The target is toxin YpjF from Escherichia coli.

Target sequence: MNTLPATISQAAKPCLSPVAVWQMLLTRLLEQHYGLTLNDTPFSDETVIKEHIDAGITLADAVNFLVEKYELVRIDHRGFSWQQQSPYISVVDILRARRSTGLLKTNVK

Starting minibinder sequence: SFRMRLSRKLMRILFPFVFSALREKMREFERKKGREPSREDRRELYKDLMKKYDRIIDRILDELLQ

Modelled complex:
Amino acid sequence: MNTLPATISQAAKPCLSPVAVWQMLLTRLLEQHYGLTLNDTPFSDETVIKEHIDAGITLADAVNFLVEKYELVRIDHRGFSWQQQSPYISVVDILRARRSTGLLKTNVK
Amino acid sequence: SFRMRLSRKLMRILFPFVFSALREKMREFERKKGREPSREDRRELYKDLMKKYDRIIDRILDELLQ
């Protein structure tokens, strides 16, 4: 008699794997700030994402490597303080992406 | 560009080797410093290693595209 499903899947439905979280955030960041898709980058390969996570490389550092390697230019700073514009992803950009994708809906710090 | 697409494909192929080397560098760091690498330490090791493989890719592409 299974009084409670032994699987935690029902309680874990809101939990995304770390790879899935990276896929969502990378998709948002690349499109919003650089006009790129995931397929334009090595991160279209889930194994690549997993290796970065397992090595403890942050999402920001992974994106910023691409920015440096391919000399990416931000497309979302048009009409702003362009003389101080960095091409790199900041902590603020990450937090905004988490909020807009629904990955930062609680009081998680 | 064609070169950038090949560069991405080569990097994808080389990533297992990059991360194998990165794990070795992290172990070496720990032995030498007596502590685990911090986030900043991992970033620097990663960047150094990625630049190394970038140069290898560039040499391969220079040879292939002559």

All structures and binding effects described here are predicted by computation, and none has been measured in a laboratory.

What happens when the starting binder takes two mutations, M to Y at position 26 and D to E at position 58? The variant ranks better and becomes the incumbent, the design on which further mutations are made. In the binder's first helix, Y26 keeps methionine's contact with target A55 and adds a hydrogen bond to its backbone. In the second helix, E58 grazes target K69, whereas D58 had no steady partner. The new hydrogen bond may help, but neither mutation is tested alone.

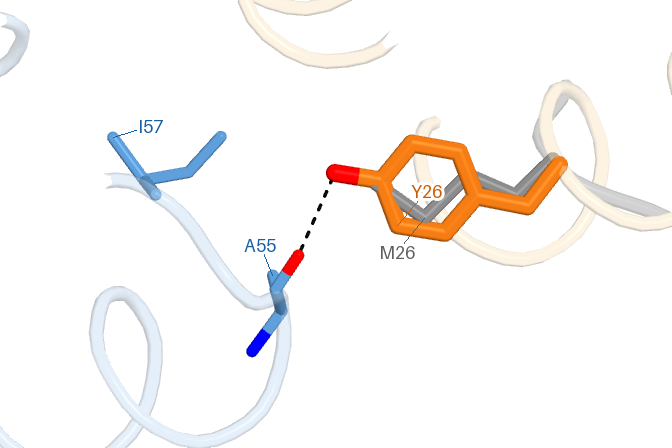
M to Y at position 26, with the old side chain in gray, the new one in orange, and target A55 and I57 in blue. The close-ups each come from a single predicted structure, whose polar contacts are dashed; the text follows the consensus of the predictions, so the two can differ.

How does M to I at position 50 fare? It ranks about level with the incumbent, so M50 stays. Both hydrophobic side chains rest against target F65 from the second helix, which suggests that either shape serves there.

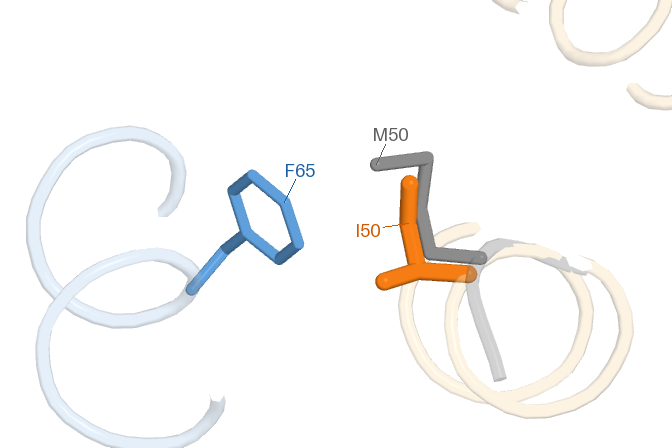
M to I at position 50, beside target F65.

What comes of pairing M to D at position 4 with F to S at position 19? Predicted affinity falls sharply, and both are discarded. In the incumbent's first helix, M4 lies against target Y70, while F19 covers target E51, H52 and A55. The variant cannot be placed reliably on the target. Short, polar replacements probably give up useful packing, though the two effects cannot be separated.

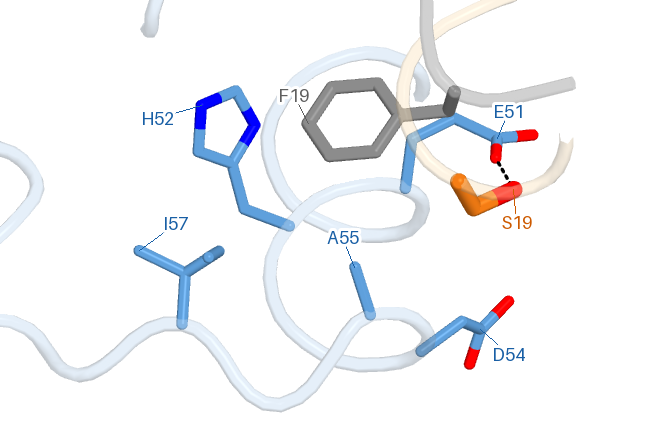
F to S at position 19, near target E51, H52, A55 and I57.

Does Y to W at position 26 change the ranking? The variant scores far below the incumbent, which keeps Y26. No trustworthy binding arrangement emerges. Tryptophan is bulkier and lacks tyrosine's hydroxyl, so it may be unable to fit against target A55 while bonding to its backbone.

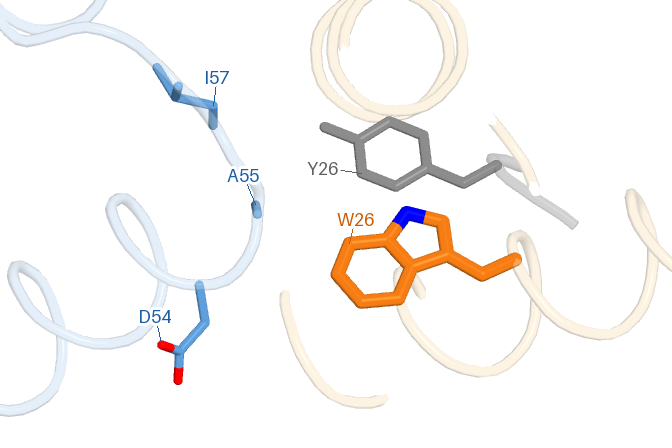
Y to W at position 26, with target D54, A55 and I57.

What about F to W at position 15 together with F to H at position 19? The modelled interface deteriorates badly, and neither is kept. The incumbent's F15 touches target P42, V48 and H52, and its F19, one helical turn away, also meets target H52. A larger ring at 15 might crowd this patch, and a more polar ring at 19 might cover it poorly, but the variant's placement is too uncertain to tell.

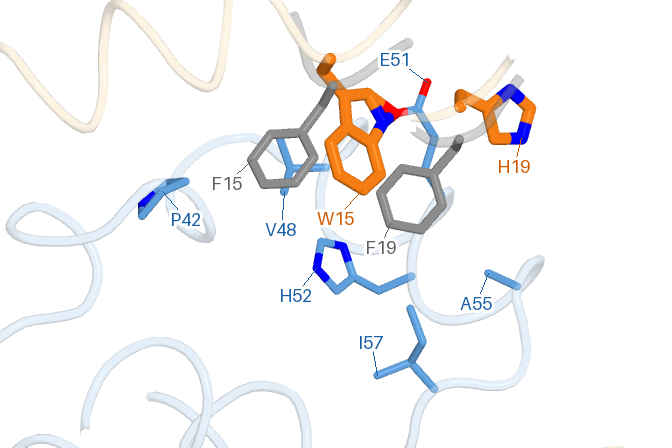
F to W at position 15 and F to H at position 19, among target P42, V48, E51, H52 and A55.

Where does Y to L at position 46 rank? It ranks far worse, leaving the incumbent in place. From the second helix, Y46 hydrogen-bonds to target H52 and nestles among target H52, I57 and F65. Leucine offers neither a ring nor a hydroxyl, which plausibly explains why the model finds no convincing fit.

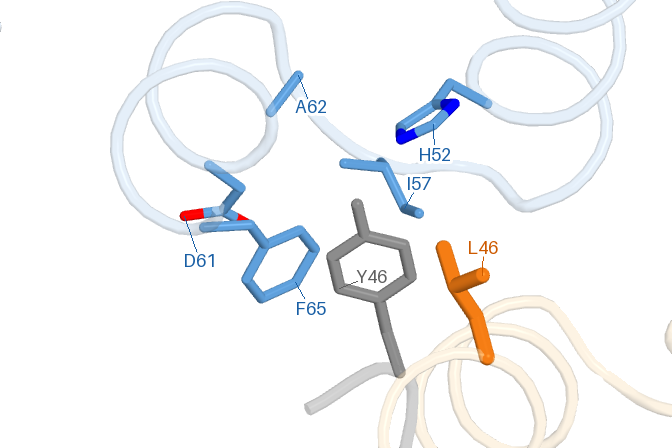
Y to L at position 46, surrounded by target H52, I57, D61, A62 and F65.

And Y to M at position 46? This mutation is predicted to destabilize the complex greatly, so Y46 remains. Again the binder has no dependable placement. Methionine is more flexible than leucine, but flexible hydrophobic bulk appears to be no substitute for tyrosine's flat ring and its bond to target H52.

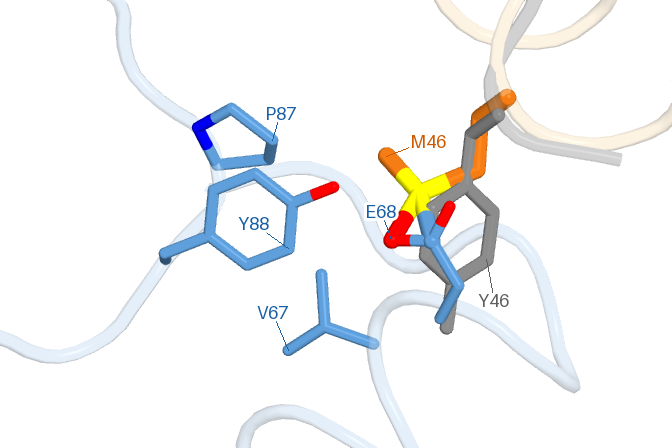
Y to M at position 46, with the old binder laid onto the new pose near target V67, E68, P87 and Y88.

What is the effect of F to R at position 19 plus R to N at position 23? The pair scores far below the incumbent and is dropped. It removes both the ring lying over target E51, H52 and A55 and the arginine that forms a salt bridge with target E51. Either loss could matter, and with the bound geometry unresolved, there is no evidence that binder R19 takes over the bridge.

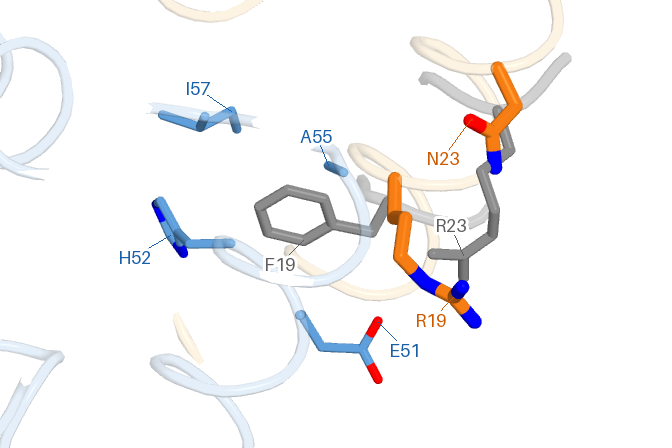
F to R at position 19 and R to N at position 23, near target E51, H52, A55 and I57.

How does the binder respond to F to L at position 15 with Y to F at position 46? Predicted affinity falls steeply, and the incumbent stands. The variant yields no reliable complex. Phenylalanine preserves the ring at 46 but cannot hydrogen-bond to target H52. That hints at a role for the hydroxyl, although the accompanying mutation at 15 prevents a firm conclusion.

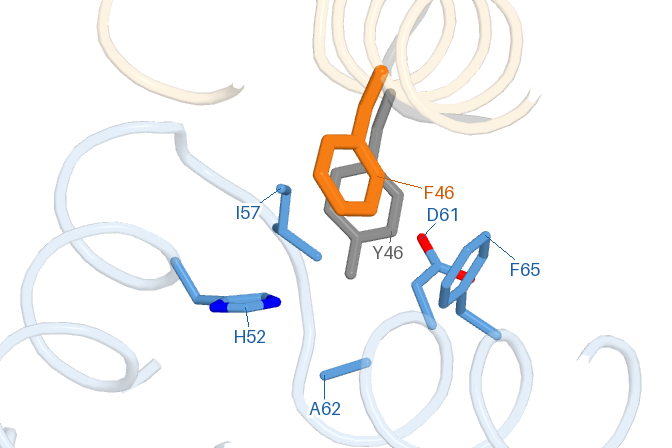
Y to F at position 46, with target H52, I57, D61, A62 and F65.

What does F to N at position 15 do on its own? The modelled interface improves, and this variant becomes the incumbent. N15 still touches target V48 but trades target P42 and H52 for E51. Elsewhere, binder R39 gains a salt bridge with target D61, and binder R12 loses a hydrogen bond to target S44. A small amide may suit the spot beside the target's charged E51, or the benefit may come from the shifts elsewhere.

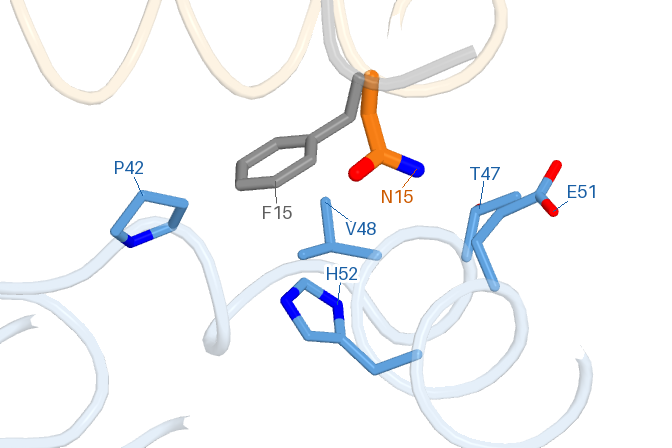
F to N at position 15, near target P42, T47, V48, E51 and H52.

Does D to S at position 54 make a difference? The ranking hardly moves, and the binder keeps D54. On the second helix, serine replaces the salt bridge to target K69 with a hydrogen bond. Binder S7 and R8 gain hydrogen bonds, while salt bridges to target D61 and E68 disappear, so the gains and losses may cancel.

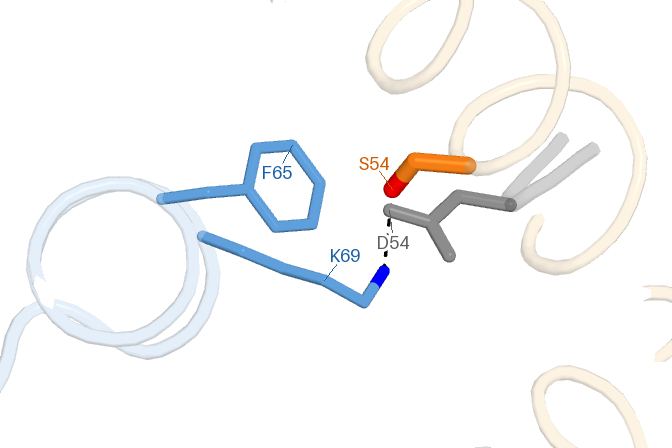
D to S at binder position 54, beside target F65 and K69.

What follows from N to M at position 15 combined with R to Q at position 39? Predicted affinity is essentially unchanged, and neither is carried forward. M15 touches target V48 and H52 instead of V48 and E51. On the second helix, Q39 keeps the contact with target T58 but loses the salt bridge to target D61. The mutations could each be neutral or could offset one another.

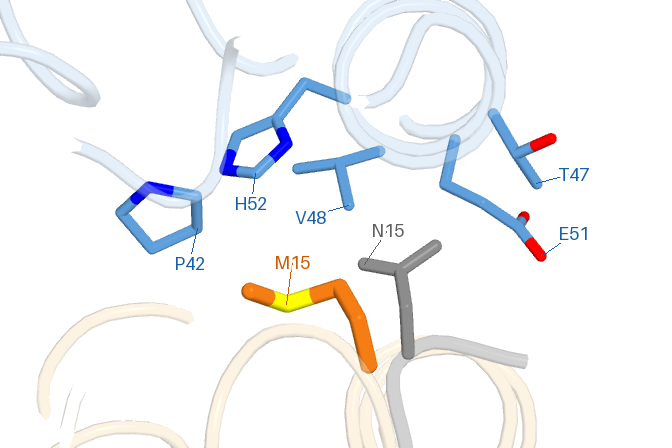
N to M at position 15, with target P42, T47, V48, E51 and H52.

How does R to M at position 8 compare? It scores on a par with the incumbent, so R8 stays in the first helix. Arginine hydrogen-bonds to the backbone of target D40. Methionine gives up that bond, stays against target T41 and P42, and reaches target L66 and Y70. Hydrophobic contact seems to make up for the lost polar interaction.

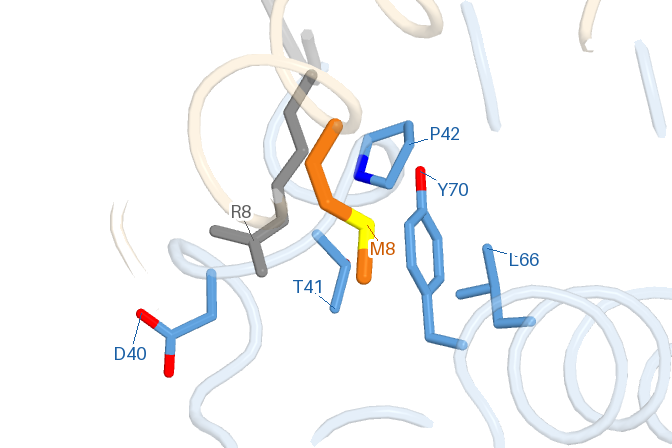
R to M at position 8, among target D40, T41, P42, L66 and Y70.

What happens with R to T at position 39? The variant ranks about the same, and R39 is retained. The short threonine only brushes target T58 and D61 and forms no salt bridge. As with glutamine here, this suggests that the bridge adds little, perhaps because binder R43 already pairs with target D61.

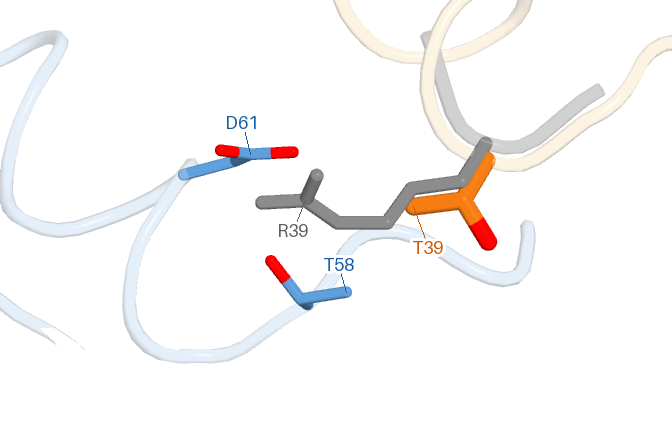
R to T at position 39, beside target T58 and D61.

How does K to F at position 47 fare? It scores slightly above the incumbent and takes its place. Lysine's salt bridge to target E68 gives way to a ring that reaches from the second helix across target D61, N64, F65 and E68. Neighbouring binder Y46 also gains contact with target A62. The broader packing probably just outweighs the lost charge pair.

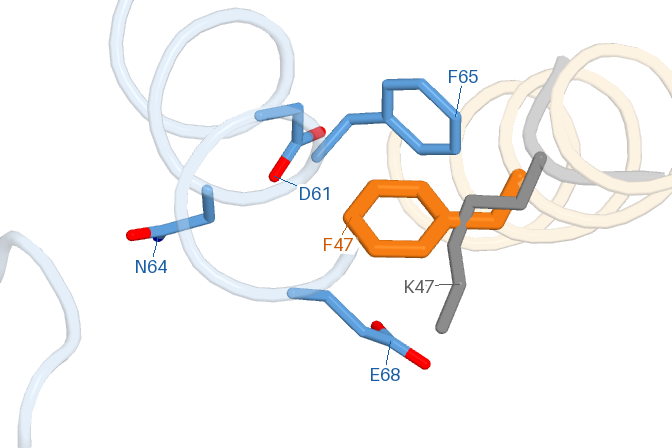
K to F at position 47, against target D61, N64, F65 and E68.

The best design overall carries N15, Y26, F47 and E58. It ranks far better than the start, and its interface is predicted with confidence.

Final sequence: SFRMRLSRKLMRILNPFVFSALREKYREFERKKGREPSREDRRELYFDLMKKYDRIIERILDELLQ

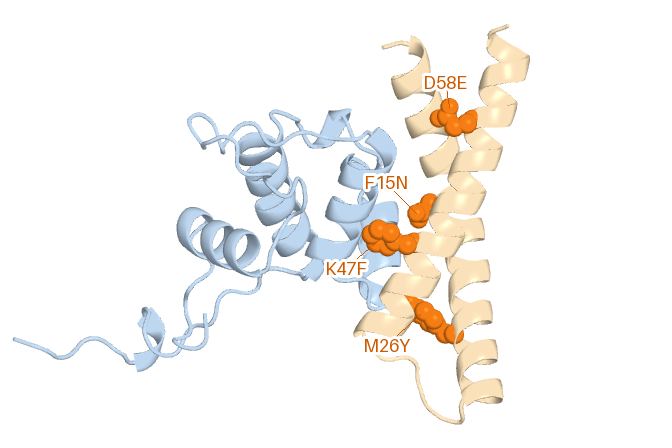
The whole final complex, with the target in pale blue, the binder in pale orange, and side chains that differ from the start as orange spheres.

Against YpjF, the predictions favor two binder helices covering the target patch around H52, A55, I57 and F65. They most clearly prefer tyrosine at binder position 46, bonded to target H52, and tyrosine at 26, bonded to the backbone of target A55. Phenylalanine at 19 also looks important, though it is replaced only alongside other mutations. Position 15 does better with asparagine than with phenylalanine, while phenylalanine at 47 brings a small gain.

Around this core, the favored design pairs binder R12, R23, R43 and K51 with target D45, E51, D61 and E68, respectively, and binder D54 with target K69. Binder positions 8, 39, 50 and 54 tolerate the alternatives tried. The predictions argue against tryptophan at 26 and leucine or methionine at 46 and, less conclusively, against removing the hydroxyl at 46 or putting polar or charged residues at 19.